# Shaping a minibinder against a Nevskiales hydrolase domain

Target sequence: MLQSLELPNEMRVSDTMLSAGQPDGMQFRQAADAGVQHVINLRPLQEQGEDESSLVEELGMRYHHLPIAGPQDLNADTVRMLDGLLSEIGSAPTVFHCASGNRVGAMLALRAAWHQGMDSDAALALGRQSGLTKMEPLVREILDSTPPAA

Starting binder: SEEEARREAVRRKRERFEEFKRLAEEEPSSEASAADFDFVAVFFARRARRARGEEARRLFEEAKRFFRKHQGELTPEARELFR

This is the structural model for those sequences.
């Protein structure tokens, strides 16, 4: 079980995955020391201003960058890419972050609905447990506008 | 009817916009929160702009007025949309 790392807005997604807002360099070092093997970052480079991949990789973790810059990036293609990535990661200890955790929760909610067969209410509940707060009305609108696959 | 379905869709969008406003007022402002704010602002404004009918137009104008009050938190993309 991956232990809490006291990351910004940290939420427990599973026994091996934490969602969060933006970690700092000491927090990435603490994640590596705790056995984290993967970092997934949803922030586009222009939003951050620094090269997070170099730091994460120097600490021995694998870095995965899936930029979600605006609501147009909350779509079937990006969620499919996330689903594939999470399948490859499996149960390896992972930190999944953006700026506040909201985009992480949003993506996990959409994945739950579109790839895990959850209805909208269940998917949103999973999103809230994974960092979704003020972006929930946006995710609910997306789910209402995108009926389940036929 | 199609008209009824359209009005219901707009009412739903208004409800979600009102919910977002409440959530935005309840959460402390921060650099991380600003990115989420602009993200949501762009989403609802684009959806309201594409919608048809008087209710949809009113929602777009209300969203535009609301986000203009937070001009210092808007990204260049959001500012362009609300021009």
């Amino acid at each position: 079980m991956l232990q809490s790392l006291e990351l910004p807005n940290e939420m427990r997604v599973s026994d091996t995955m934490l969602s969060a807002g933006q970690p700092d360099g000491m927090q990435f070092r603490q994640a590596a020391d705790a056995g984290v093997q993967h970092v997934i970052n949803l922030r586009p480079l222009q939003e951050q201003g620094e090269d997070e991949s170099s730091l994460v990789e120097e600490l021995g973790m694998r870095y995965h960058h899936l930029p979600i810059a605006g609501p147009q990036d909350l779509n079937a293609d990006t969620v499919r890419m996330l689903d594939g990535l999470l399948s490859e990661i499996g149960s390896a200890p992972t930190v999944f972050h953006c700026a506040s955790g909201n985009r992480v929760g949003a993506m996990l909610a959409l994945r739950a609905a579109w790839h895990q067969g959850m209805d909208s209410d269940a998917a949103l509940a999973l999103g809230r447990q994974s960092g979704l707060t003020k972006m929930e009305p946006l995710v609910r609108e997306i789910l209402d506008s995108t009926p389940p696959a036929a | 009817s199609e008209e009824e379905a359209r009005r219901e869709a707009v009412r739903r969008k208004r409800e979600r916009f009102e919910e977002f406003k409440r959530l935005a007022e309840e959460e402390p402002s921060s650099e991380a929160s600003a990115a989420d704010f602009d993200f949501v602002a762009v989403f609802f404004a684009r959806r309201a702009r594409r919608a048809r009918g008087e209710e949809a137009r009113r929602l777009f104008e209300e969203a535009k007025r609301f986000f203009r009050k937070h001009q210092g938190e808007l990204t260049p993309e959001a500012r362009e949309l609300f021009r």

The target is a beta-lactamase hydrolase domain-containing protein from Nevskiales, or possibly one domain of it. The site includes a nonpolar patch around target Pro71, Met135 and Leu138, with charged residues such as Lys134, Glu141 and Asp144 nearby. The 83-residue minibinder meets it with helices 1 and 2 and the loop between them.

Structures and outcomes alike are computed, not measured: each effect comes from comparing predicted interfaces. Every mutant is made from, and judged against, the best design so far, called the parent.

## The faces of helices 1 and 2

Q: What does Glu19Asp do in the binder's first helix?

A: It is predicted to impair binding. Glu19 rests against target Pro137 in the parent, while the mutant cannot be placed reliably on the target. Aspartate keeps the charge but is one carbon shorter, so reach may matter here.

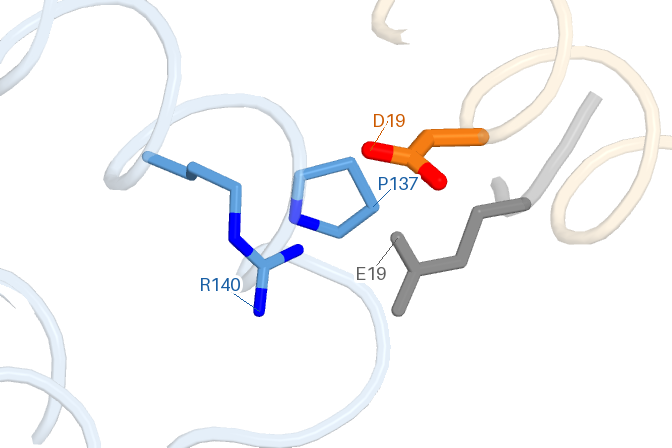
Glu19Asp beside target Pro137 and Arg140, with the old side chain in gray, the new one in orange and target residues in blue. These views use one predicted model apiece and draw its polar contacts as dashes; the text counts only contacts that most of the models share.

Q: How does the binder fare with Phe43Ala, in helix 2?

A: Predicted affinity falls sharply. The parent's ring sits among target Pro71, Leu138, Glu141 and Ile142, and without it no dependable binding arrangement emerges. Alanine's methyl group probably leaves too much of this largely nonpolar surface uncovered.

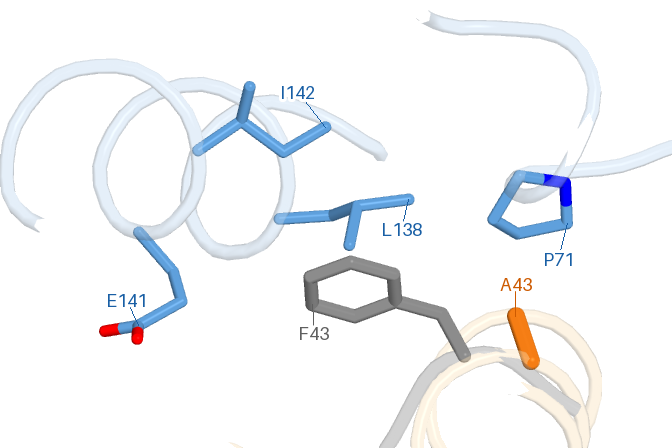
Phe43Ala with target Pro71, Leu138, Glu141 and Ile142.

Q: What about Glu19Trp, back in helix 1?

A: This is a large predicted loss. The mutant's placement is uncertain, so we cannot tell what replaces glutamate's contact with target Pro137. With both a shorter acid and a bulky ring doing worse, the position seems to suit glutamate's length and flexibility.

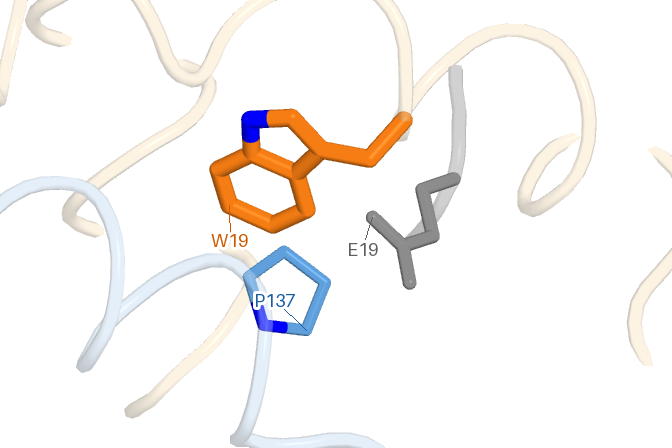
Glu19Trp overlaid on the parent's pose, next to target Pro137.

Q: What happens with Ala35Pro in helix 2?

A: It is predicted to destabilize the complex severely. Ala35 only grazes target Glu47 and Arg103, yet the mutant has no convincing docked position. Proline lacks the backbone NH that helical hydrogen bonds use, so it may distort a helix that supplies much of the interface.

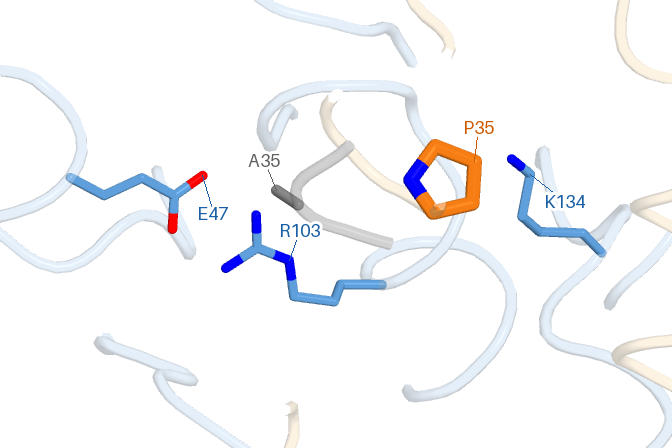
Ala35Pro laid onto the parent's pose, with target Glu47, Arg103 and Lys134.

Q: How does Phe20Tyr, in helix 1, compare with the parent?

A: Predicted affinity is about the same. Phe20 lightly brushes target Lys134 and Pro137, whereas tyrosine settles against Lys134. Meanwhile, binder Asp36 loses its hydrogen bond and packing with target Asn102, and binder Val40 loses target Met135. These shifts may cancel out, and the change is not kept.

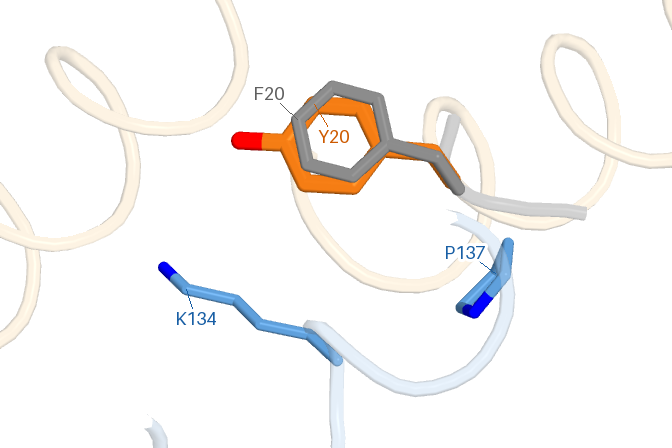
Phe20Tyr alongside target Lys134 and Pro137.

Q: What is the effect of Phe44Met in helix 2?

A: It is predicted to impair binding greatly. Phe44 lies against target Pro137, and the methionine version yields no trustworthy complex. Both side chains are nonpolar, which suggests that the ring's rigid shape or bulk is what counts.

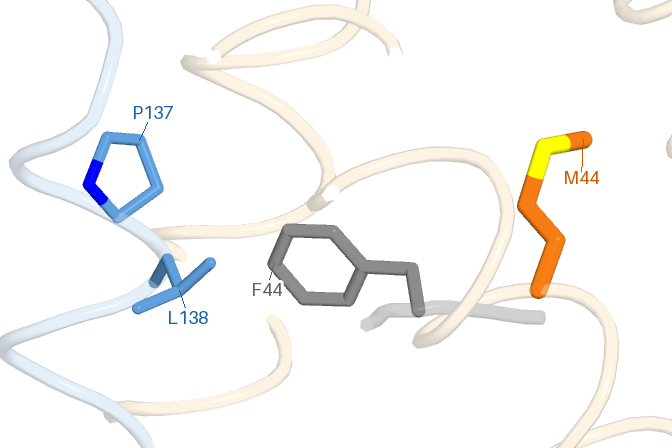
Phe44Met near target Pro137 and Leu138.

## The edges of the interface

Q: Further along helix 2, what does Arg46Met do?

A: It is predicted to improve binding, and this mutant becomes the parent. Arg46 forms a hydrogen bond with target Gln72, while methionine makes no lasting contact with the target, so the contacts do not explain the gain. One possibility is that removing a charge eases repulsion in an arginine-rich stretch of the binder.

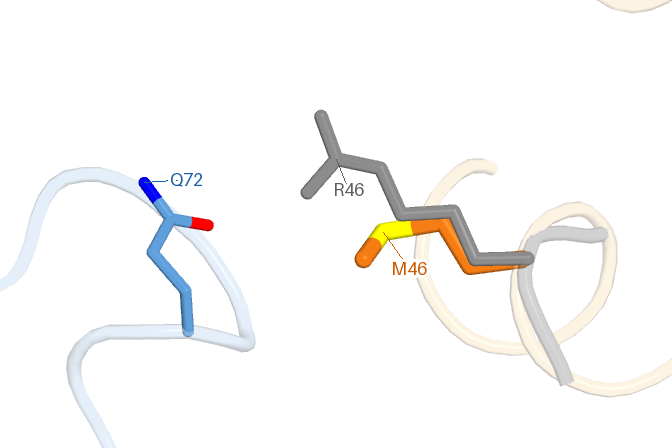
Arg46Met with target Gln72.

Q: With Met46 in place, how does Pro28Leu fare in the loop before helix 2?

A: Predicted affinity falls steeply. Pro28 has no regular partner on the target, but the leucine mutant cannot be docked with confidence. Proline restricts the backbone and may hold this loop in a shape that positions its neighbours.

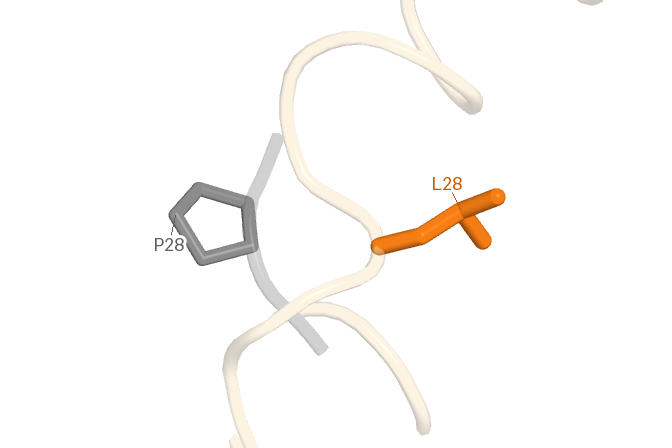
Pro28Leu overlaid on the parent's pose, with no target residue close enough to draw.

## Aromatic residues in and around the interface

Q: What follows from Phe39Met in helix 2?

A: Predicted binding is essentially unchanged, and the parent stays. Phe39 spreads across target Ile68, Ala69, Gly70, Pro71, Leu74, Arg103, Met135 and Leu138. Methionine retains Gly70, Pro71, Arg103 and Met135.

Elsewhere, binder Val40 picks up target Leu138 and binder Arg12 meets target Asp144, while binder Leu23 and Ala32 lose target Lys134 and Ala99, respectively. A long, flexible nonpolar chain apparently covers enough of the patch.

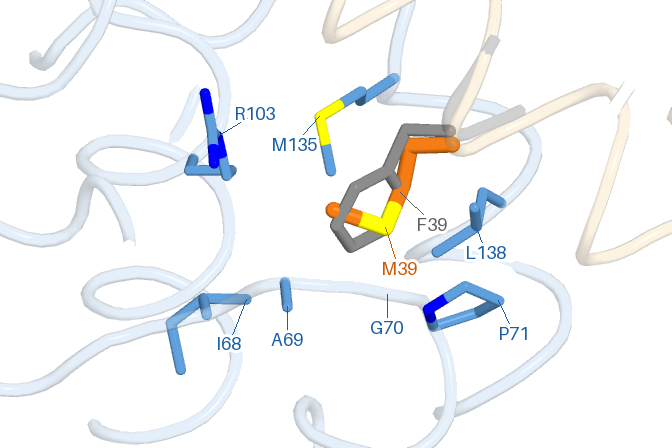
Phe39Met among target Ile68, Ala69, Gly70, Pro71, Arg103, Met135 and Leu138.

Q: What does Phe67Tyr do in the binder's third helix?

A: It brings a large predicted loss. Phe67 makes no sustained contact with the target, and the mutant's binding position is unresolved, so contacts offer no explanation. The added hydroxyl might disturb packing within the binder.

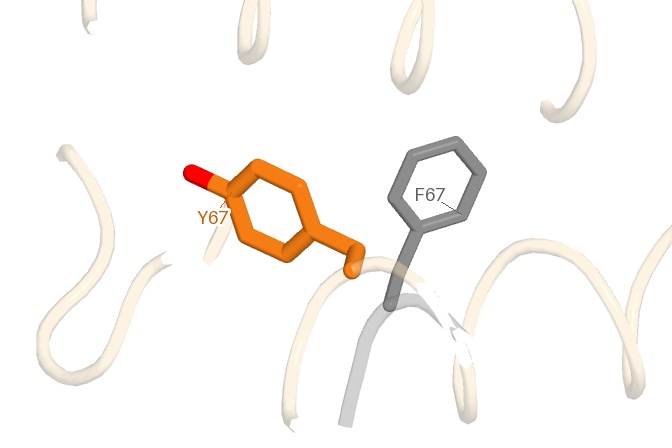
Phe67Tyr, with no target residue near enough to show.

Q: How does helix 2 respond to Phe39Ala?

A: The change is predicted to destabilize the complex strongly. The parent's ring reaches from target Ile68 across to Met135 and Leu138, while the alanine mutant finds no reliable fit. Unlike methionine, alanine is probably too small to fill that space.

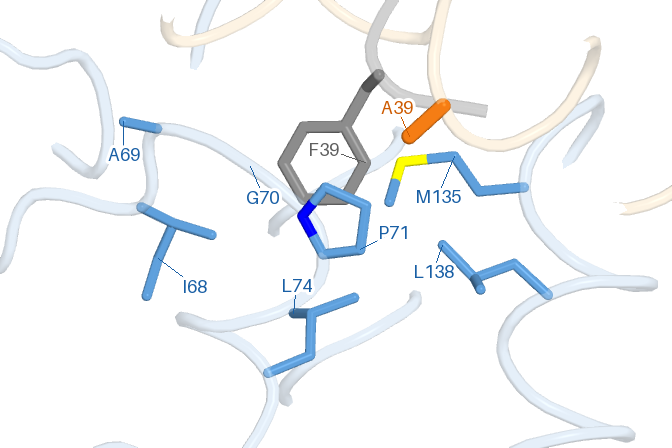
Phe39Ala facing target Ile68, Ala69, Gly70, Pro71, Leu74, Met135 and Leu138.

Q: What about Phe20Ile in helix 1?

A: Predicted affinity falls a long way. In the current parent, Phe20 presses against target Lys134 and Pro137, but with isoleucine the docking becomes uncertain. Tyrosine is tolerated in the starting design, so a flat ring may fit here better than a chain that branches close to the backbone.

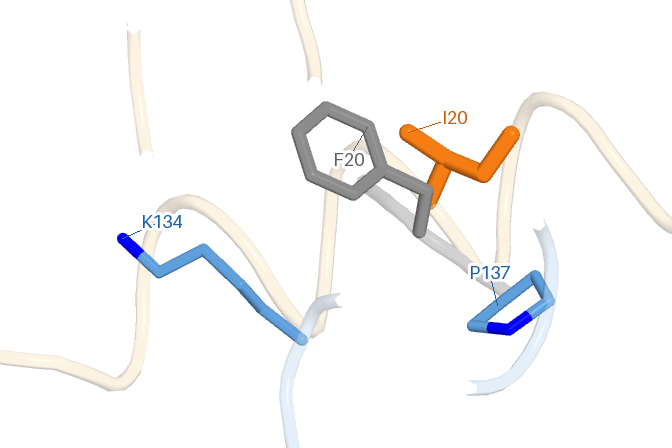
Phe20Ile beside target Lys134 and Pro137.

Q: Where does Phe39Thr, in helix 2, leave the design?

A: It is predicted to impair binding severely. The ring's broad contact around target Pro71 and Met135 gives way to a poorly defined complex. Threonine is short and partly polar, and together with alanine and methionine it points to a need for nonpolar bulk.

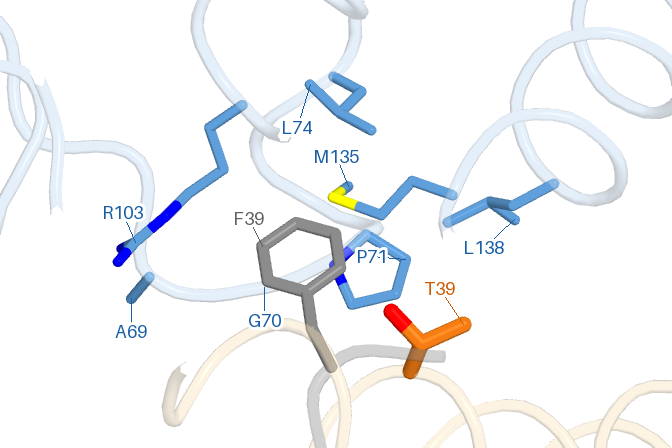
Phe39Thr with target Ala69, Gly70, Pro71, Leu74, Arg103, Met135 and Leu138.

Q: What comes of Phe37Asn, also in helix 2?

A: It gives a large predicted gain and joins Arg46Met in the new parent. Phe37 only skims target Lys134, whereas asparagine forms a hydrogen bond with it. A small polar amide plausibly suits this lysine's surroundings better than a scarcely engaged ring.

Binder Ser33 also gains a hydrogen bond to that lysine, and binder Lys13 and Arg16 now lean on target Glu141, although binder Asp36 no longer nestles against target Asn102. The benefit may therefore extend beyond the new side chain.

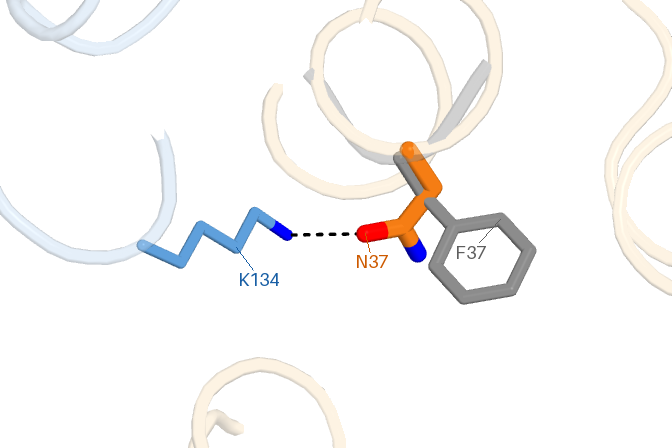
Phe37Asn next to target Lys134.

Q: On this new parent, what does Phe44Val do in helix 2?

A: Predicted affinity falls sharply. Phe44 now sits against target Leu138, and valine keeps no consistent target contact. Binder Phe20 and Glu27 also stop packing against target Lys134.

A new salt bridge from binder Glu31 to target Arg43 does not compensate. Nor does restored contact between binder Asp36 and target Asn102, or the parting of like charges on binder Arg16 and target Arg140. As with methionine, nonpolar character alone seems insufficient.

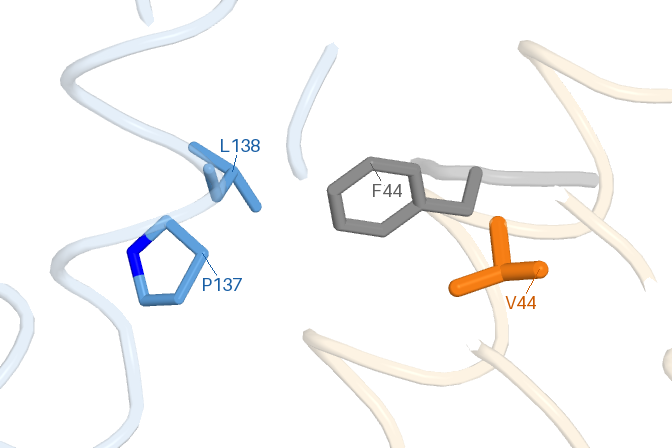
Phe44Val with target Pro137 and Leu138.

## The loops and the start of helix 2

Q: What is the effect of Glu73Ile, in the binder loop after helix 3?

A: Predicted binding holds roughly level, and the change is not kept. Glu73 makes only glancing contact with target Gln46, and isoleucine has no stable partner on the target. That faint polar contact appears dispensable.

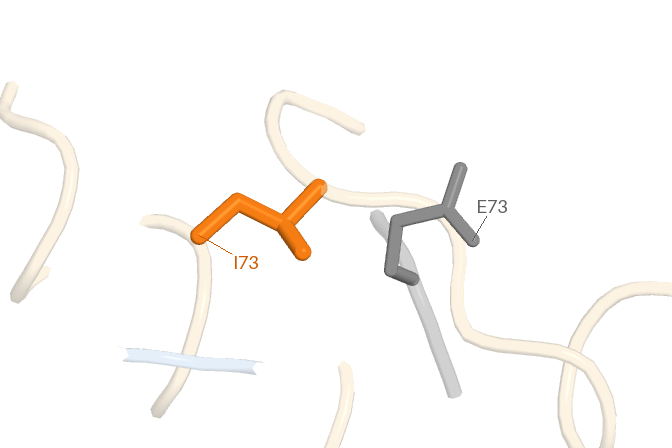
Glu73Ile with the parent laid onto the mutant's pose and no target residue within drawing range.

Q: And Glu73Leu, at the same position?

A: This is a large predicted loss. Like isoleucine, leucine gives up the passing contact with target Gln46 and forms nothing durable instead. Both remove the same charge, and the contacts do not explain why these isomers fare so differently.

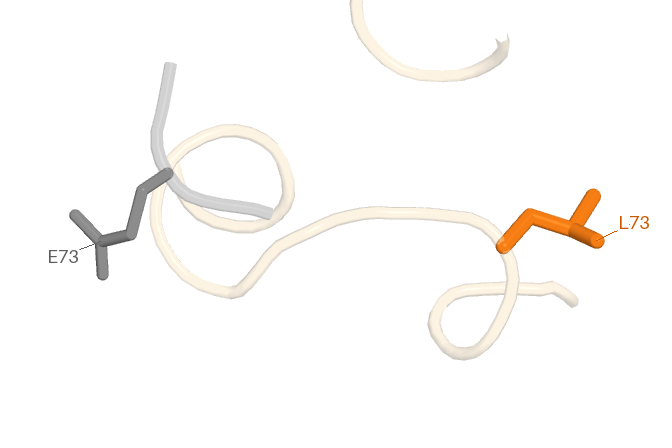
Glu73Leu with the parent overlaid on the mutant's pose and no target residue close enough to show.

Q: How does Glu27Leu fare in the loop after helix 1?

A: It is predicted to destabilize the complex greatly. Glu27 lies along target Lys134 and forms a salt bridge with it, while leucine has no persistent target contact. Binder Arg16 also loses contact with target Pro137 and sits farther from target Arg140. The missing charge pair is the likeliest cause.

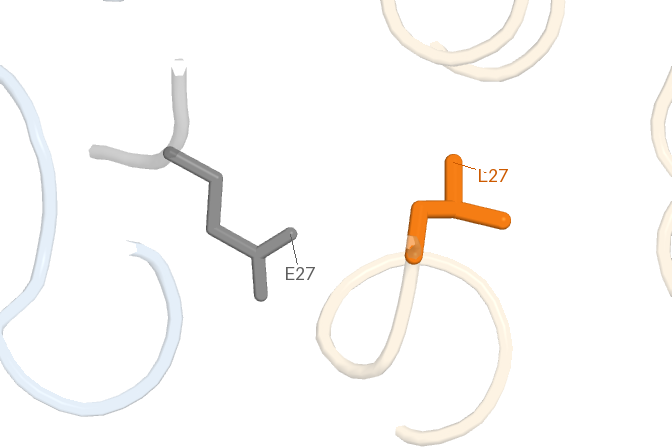
Glu27Leu with the parent laid onto the mutant's pose and no target residue near enough to draw.

Q: What does Ala35Val do in helix 2?

A: Predicted affinity hardly moves, so the parent stays. Alanine just brushes target Glu47 and Arg103, and valine makes firmer contact with Glu47 to no clear benefit. There seems to be room here, which supports a backbone explanation for the proline result.

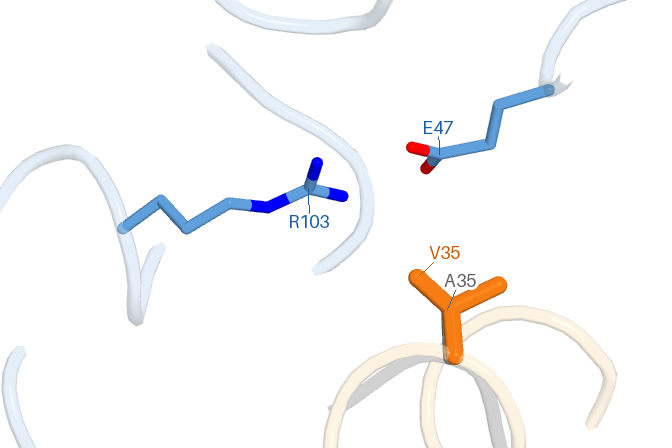
Ala35Val near target Glu47 and Arg103.

## The whole interface

The best design carries Arg46Met/Phe37Asn and is predicted to bind far better than the starting binder.

Final sequence: SEEEARREAVRRKRERFEEFKRLAEEEPSSEASAADNDFVAVFFAMRARRARGEEARRLFEEAKRFFRKHQGELTPEARELFR

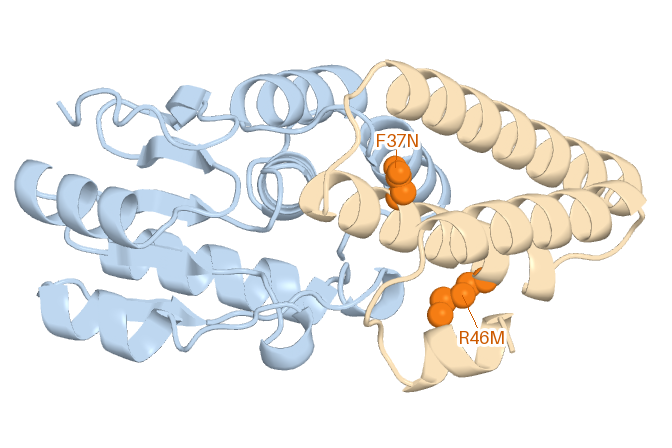
The final complex, with the target in pale blue, the binder in pale orange and the Arg46Met/Phe37Asn side chains as orange spheres.

The predictions favor large nonpolar side chains over the target's Pro71, Met135 and Leu138. Binder position 39 accepts phenylalanine or methionine, and phenylalanine is the best residue tried at 43 and 44. Binder position 20 appears to prefer an aromatic ring, and position 19 favors glutamate beside target Pro137.

Around target Lys134, they favor polar partners: a salt bridge from binder Glu27 and hydrogen bonds from binder Ser33 and Asn37. Binder Lys13, Arg16 and Arg47 pair with target Glu141 in the modelled complex, though no mutant tests them. At binder position 46, methionine is favored over arginine despite the lost hydrogen bond.

The predictions argue against shrinking the binder's nonpolar anchors, replacing Glu27 with leucine, or putting proline at position 35. They also favor keeping binder Pro28 and Phe67 and avoiding leucine at 73, even though those positions have little or no contact with the target.